Interviewer: How does the starting minibinder sit on its target, the gliding motility lipoprotein GldD from Crocinitomicaceae?

Target: MKINSVLVLLTIFFISCEDRNYVPKPPTYLKINLPERSYAVYNDECNFSFNKPSYFKVNSAEQNSCNKDIILEGLDGTLHLSVIDIDTTLGMYINHANDKVGDHKIKATAIIDSTIIRKEDRVFGTFFELQGNVASPFQFYVTDSTDRFFSGVVYFNTRPNYDSIKPTLNFVKKDLIEFMKTVKWED

Starting design: NDDEEFEEKMMKIMKKMSPIYIKMPFEFEEEIEKMGDKVTHKDIRKMHEKYAKKFMKEFKEEMEKMEEQ

A model of the two together, with the target as the first chain:
Amino acid sequence: MKINSVLVLLTIFFISCEDRNYVPKPPTYLKINLPERSYAVYNDECNFSFNKPSYFKVNSAEQNSCNKDIILEGLDGTLHLSVIDIDTTLGMYINHANDKVGDHKIKATAIIDSTIIRKEDRVFGTFFELQGNVASPFQFYVTDSTDRFFSGVVYFNTRPNYDSIKPTLNFVKKDLIEFMKTVKWED
Amino acid sequence: NDDEEFEEKMMKIMKKMSPIYIKMPFEFEEEIEKMGDKVTHKDIRKMHEKYAKKFMKEFKEEMEKMEEQ
């Protein structure tokens, strides 16, 4: 005796499955204490300025270095800012064999880039956002094209859970964009 | 006029750099994953400096090519 037609129908039913109901994620009960946001102009001894939110704690990355490690107070993250003199780096070019980006497993689901051009201040830059469970969701650069090249990456100490840290990410992103919109090259 | 010409030149360079932009953030994140739980801020700083210099070098090379045209 054959039940092949019923079995086939049941199999089709299982295959057509299951996203019958989107279950909303419950609100994540997170202990995220976002600091108050207030801006003040920060003037760096390496001849640049920007509107700094109060929770950015600027430290020199090394003695006698213009590189900054900016602590994101209360958010368990750091903005690593590399401050590069274009002329100084010229003599250090090394012929690197270019590695290839392999198809490695990456937890990012998308990348978004935004271009910022402030011609009156000679600021040219691009902001990158990696979406998903990543430890370094934000990278950017700004340059005057001739003398200075700043590169930034934000790294969070906790292993990422994108849904749970998304409010923190959106908060920090606004202040990184403010940096790019307000950075000025000082003489 | 000089400002508009310079801005157009920069826009062209930034567009040409766009494929590199996409690859470098993914490469950076992949290296972090390989480091695992032992990653320190000092490790992130060092790795970022290496990537930043490589990226700036490629940016400058594109500028030089544009100057030659």

Designer: All structures and binding effects here are computed, not measured. The binder lays two helices across the target's strands. The first brings M10, M14, Y21 and P25 against a largely hydrophobic stretch from target F124 to L130, while binder E29 hydrogen-bonds to the target loop at A135 and S136. On the second, R45 pairs with target D69, H48 bonds to target S82 and S151, and F55 and F59 cover target Y141 and F149.

Interviewer: What does E49K do in the second helix?

Designer: The calculation is indifferent, so the starting design remains the incumbent. Glutamate hydrogen-bonds to target N67 but lies near the negative target E62. Lysine exchanges that bond for a salt bridge with E62, possibly an even trade.

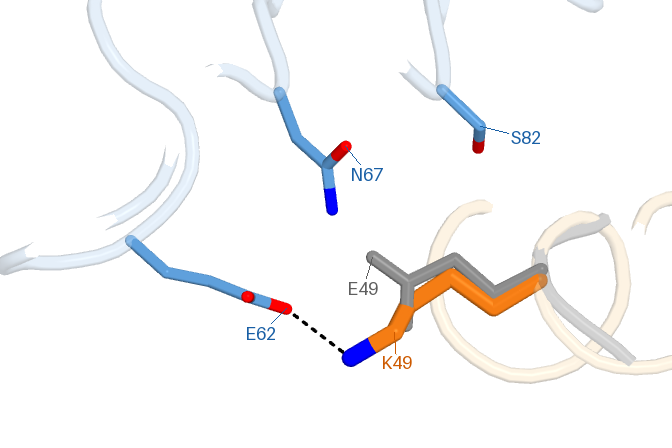
E49K beside target E62, N67 and S82, with the old side chain gray, the new one orange and target residues blue. The close-ups each come from a single predicted structure, whose polar contacts are dashed; the text counts only contacts that most of the models share.

Interviewer: And H41N, earlier in that helix?

Designer: This mutant is favored by the calculation and becomes the incumbent. Both histidine and the smaller asparagine rest against target H80, and elsewhere binder F6 and Y21 lose some packing. The contacts don't explain the gain.

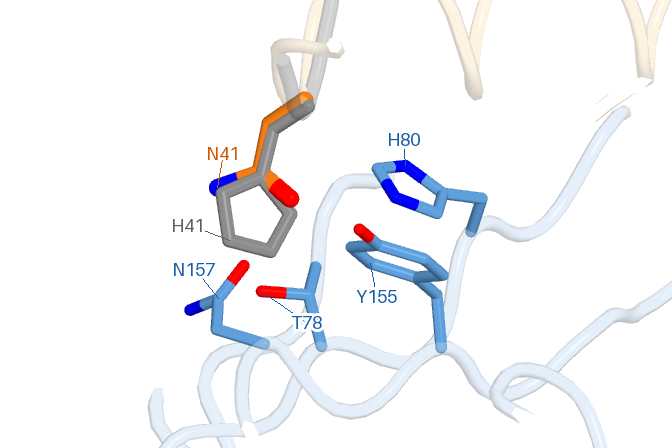
H41N with target T78, H80, Y155 and N157.

Interviewer: What about E29D+K53Y?

Designer: It comes out level, and neither substitution is kept. The shorter aspartate preserves the hydrogen bonds to target A135 and S136. In the second helix, lysine only grazes target I84, whereas tyrosine lies against I84, T89, L90 and Y93 and bonds to T89. That added contact brings the pair no net advantage.

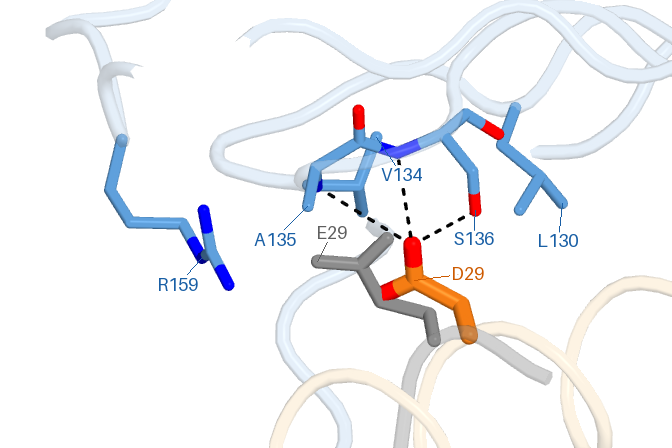
E29D with target L130, V134, A135 and S136.

Interviewer: How does E29Q fare?

Designer: The calculation disfavors it, so glutamate stays. Glutamine keeps the hydrogen bond to the backbone of target S136, but loses those to its side chain and to the A135 backbone. A carboxylate, with both oxygens accepting hydrogen bonds, probably suits this loop better than an amide, at least in this incumbent.

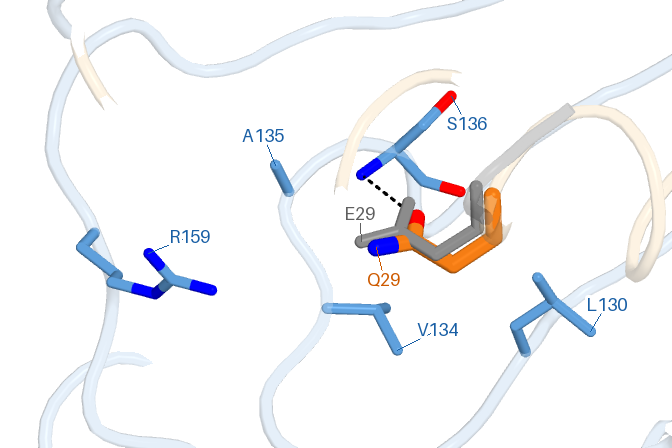
E29Q with target V134, A135 and S136.

Interviewer: What happens with A52N, midway along the second helix?

Designer: It is disfavored and dropped. Alanine lightly brushes target S82, I84, F149 and S151. Asparagine bonds to both serines and meets I84, while binder E49 loses its bond to target N67. The new bonds may not repay the cost of crowding this spot and stripping water from an amide.

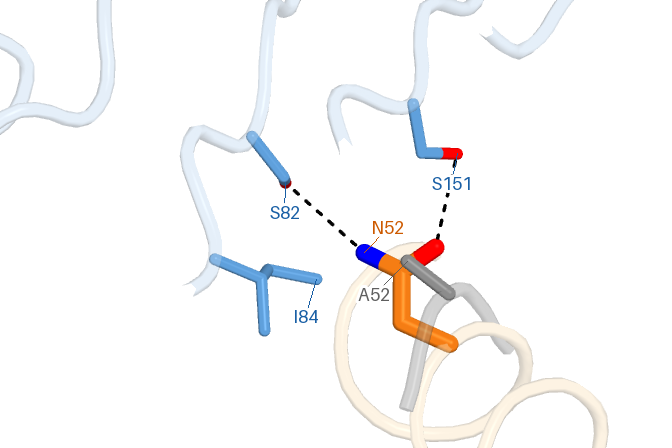
A52N with target S82, I84 and S151.

Interviewer: And P25M+E27Q, in the first helix?

Designer: The calculation strongly favors this mutant, making it the incumbent, with H41N retained. Methionine keeps proline's contacts with target F128, L130 and Q139, though not I111. Position 27 goes from no stable contact to skimming target V101. Nearby, binder S18 and Y21 gain contact with target F128, and Y21 bonds to target Q139, although binder R45 loses its bonds to the target backbone. Replacing proline may let the helix settle better, but the substitutions arrive together, so neither can take the credit.

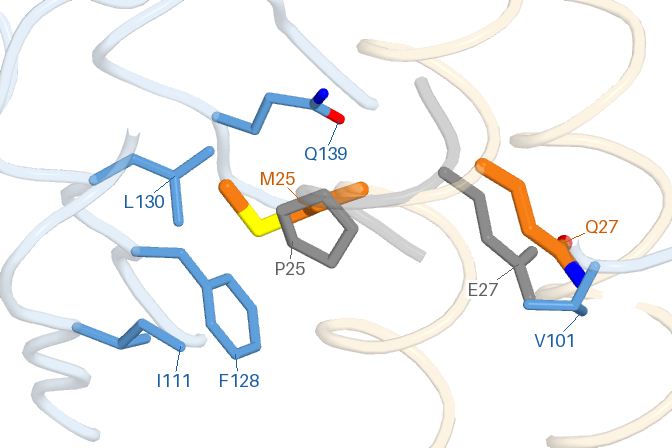
P25M+E27Q with target V101, I111, F128, L130 and Q139.

Interviewer: What does E58L change?

Designer: Essentially nothing in the calculation's preference, and the incumbent stands. Neither residue at this second-helix position holds a contact with the target, so leucine seems to have no hydrophobic partner there.

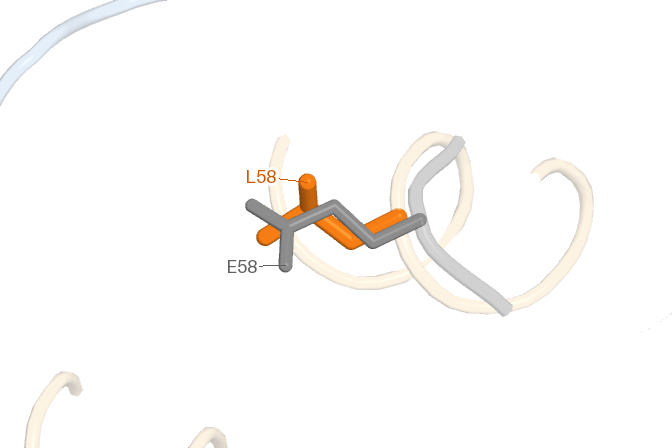
E58L, with no target residue close enough to draw.

Interviewer: What about F55Y, a turn away?

Designer: It is neither favored nor disfavored, so phenylalanine remains. Either ring lies against target Y141 and F149, and the added hydroxyl finds no hydrogen bond on the target.

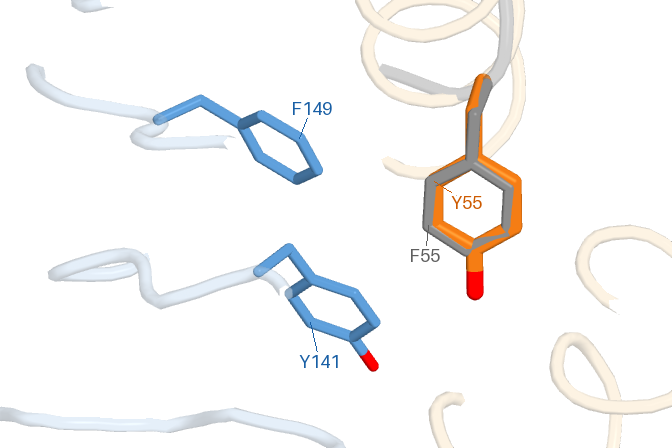
F55Y with target Y141 and F149.

Interviewer: And F6L+I44V, with a substitution in each helix?

Designer: The calculation gives a tie, and the pair is left behind. Leucine takes over phenylalanine's contact with target F124, and valine, like isoleucine, meets target H80 and Y155. Smaller hydrophobic side chains appear adequate here.

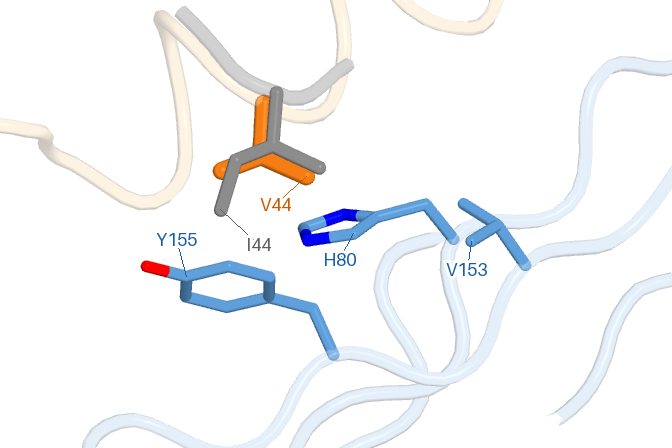
I44V with target H80, V153 and Y155.

Interviewer: How does E5K+F26G compare?

Designer: About equally, leaving the incumbent in place. Position 5 has no lasting target contact with either charge. Glycine gives up the ring's contacts with target I106, I111 and L130, and neighboring binder M25 loses target F128 and L130. Binder Q27 gains a bond to the backbone of target G102, but the contacts don't clearly explain why so much lost packing is tolerated.

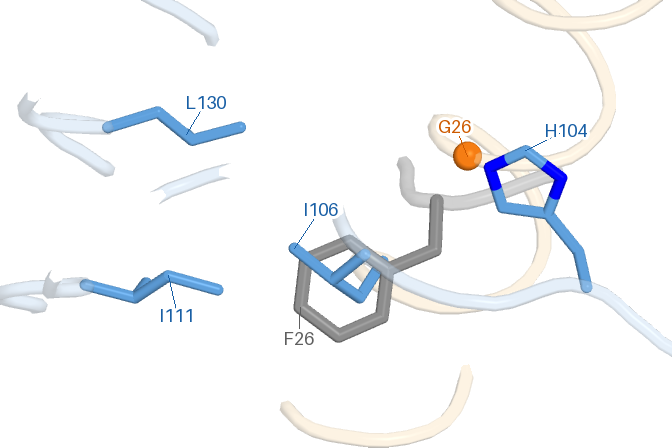
F26G with target I106, I111 and L130.

Interviewer: What about F6M?

Designer: The calculation has no preference, so F6 stays. Phenylalanine leans on target F124, which methionine hardly reaches. That suggests this contact near the binder's tip contributes little.

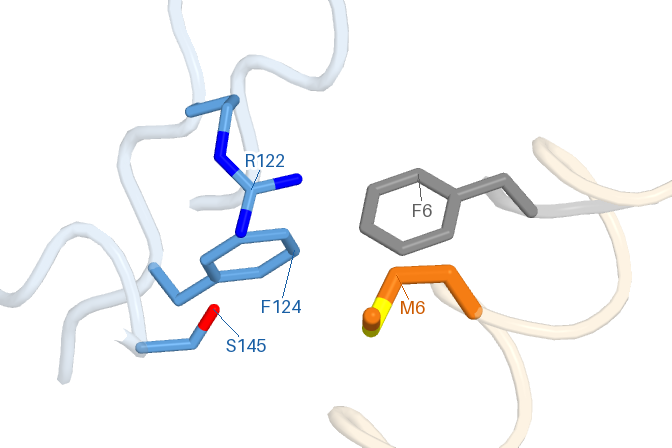
F6M with target R122, F124 and S145.

Interviewer: Back at binder position 41, what does N41L do?

Designer: It ranks alongside the incumbent and isn't adopted. The contact shifts from target H80 to T78. Since leucine serves about as well, asparagine's earlier advantage over histidine probably doesn't depend on its amide.

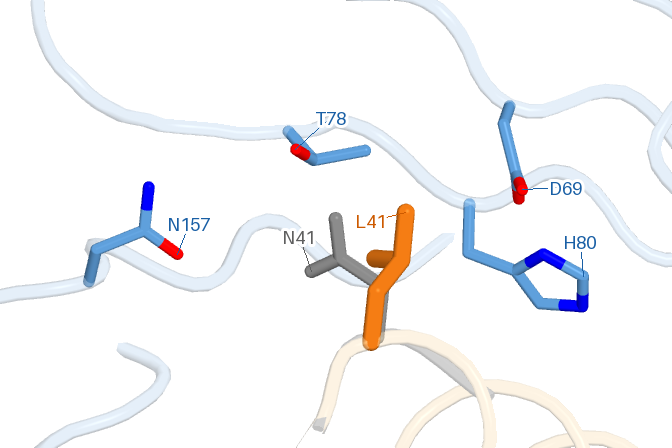
N41L with target D69, T78, H80 and N157.

Interviewer: And E29Q+I44V?

Designer: This mutant is neither favored nor disfavored, and the incumbent holds. Glutamine loses the hydrogen bonds to target A135 and S136, while valine maintains the contacts with target H80 and Y155. Binder I32 and V39 also gain contact with that tyrosine. E29Q alone is disfavored in the earlier design, but both the background and the companion substitution differ here, so the source of the tolerance is unclear.

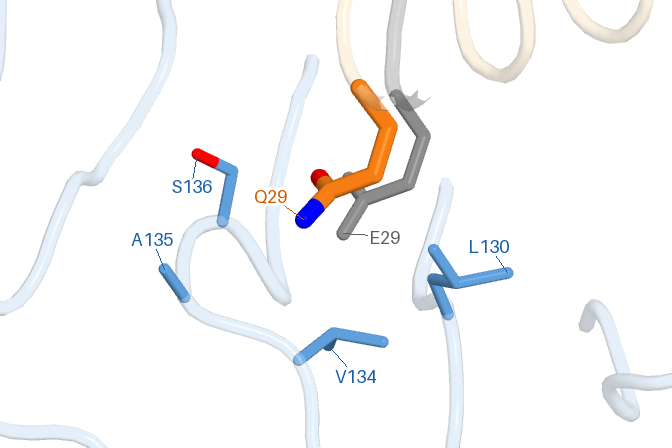
E29Q with target L130, V134, A135 and S136.

Interviewer: What comes of F59M, late in the second helix?

Designer: A draw in the calculation, so it isn't carried forward. Methionine touches target Y141 just as phenylalanine does, suggesting that the contact doesn't require a ring.

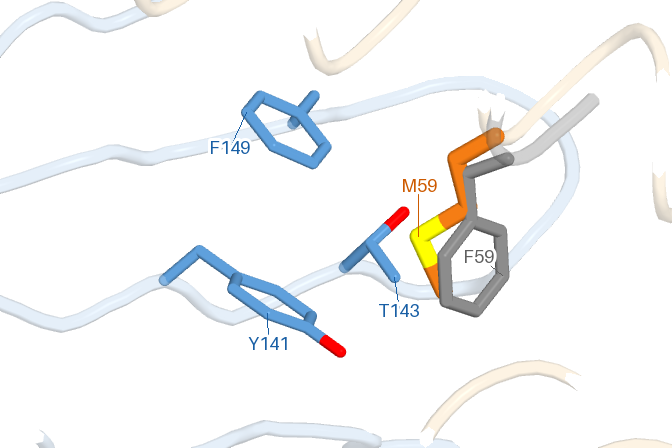
F59M with target Y141, T143 and F149.

Interviewer: And M11E+M25A, in the first helix?

Designer: The calculation rates it about the same, and both methionines stay. Glutamate still reaches target I117, presumably through its carbon stem. Alanine loses target F128 and only brushes L130 and Q139. Methionine's bulk at 25 thus looks dispensable, which fits the idea that removing proline matters, without proving it.

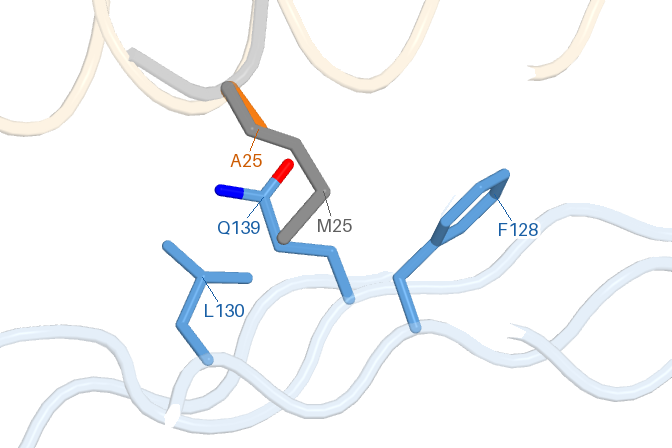
M25A with target F128, L130 and Q139.

Interviewer: Which design is best overall?

Designer: It is H41N+P25M+E27Q, strongly favored over the start, with a confidently predicted interface.

Final design: NDDEEFEEKMMKIMKKMSPIYIKMMFQFEEEIEKMGDKVTNKDIRKMHEKYAKKFMKEFKEEMEKMEEQ

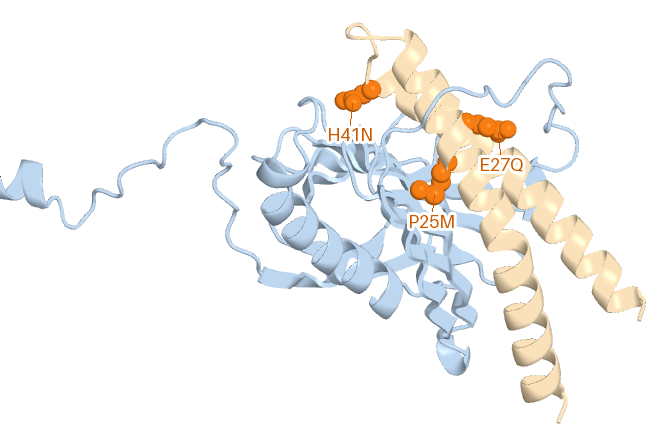
The whole final complex, with the target pale blue, the binder pale orange and the H41N+P25M+E27Q side chains as orange spheres.

Interviewer: What does this target want from a binder?

Designer: The predictions favor two helices with hydrophobic faces over the target's strands. Binder M10 and M14 cover target F124; Y21, I22 and M25 gather around target F128; and F55 and M56 meet target F149. Polar anchors include binder R45 against target E62 and D69, and binder H48 bonded to target S151. Most of those positions are never varied, so their importance is inferred from the modelled structure.

The comparisons favor asparagine over histidine at binder position 41, with leucine comparable, and methionine at 25 together with glutamine at 27 over proline and glutamate. A carboxylate at 29 is the safer choice for the target's A135 and S136 loop, although glutamine's penalty depends on context. At 52, they favor keeping alanine and avoiding asparagine. Binder positions 6, 44, 55 and 59 accept the similar, largely hydrophobic replacements tried, and an added salt bridge or hydrogen bond does not by itself improve predicted binding.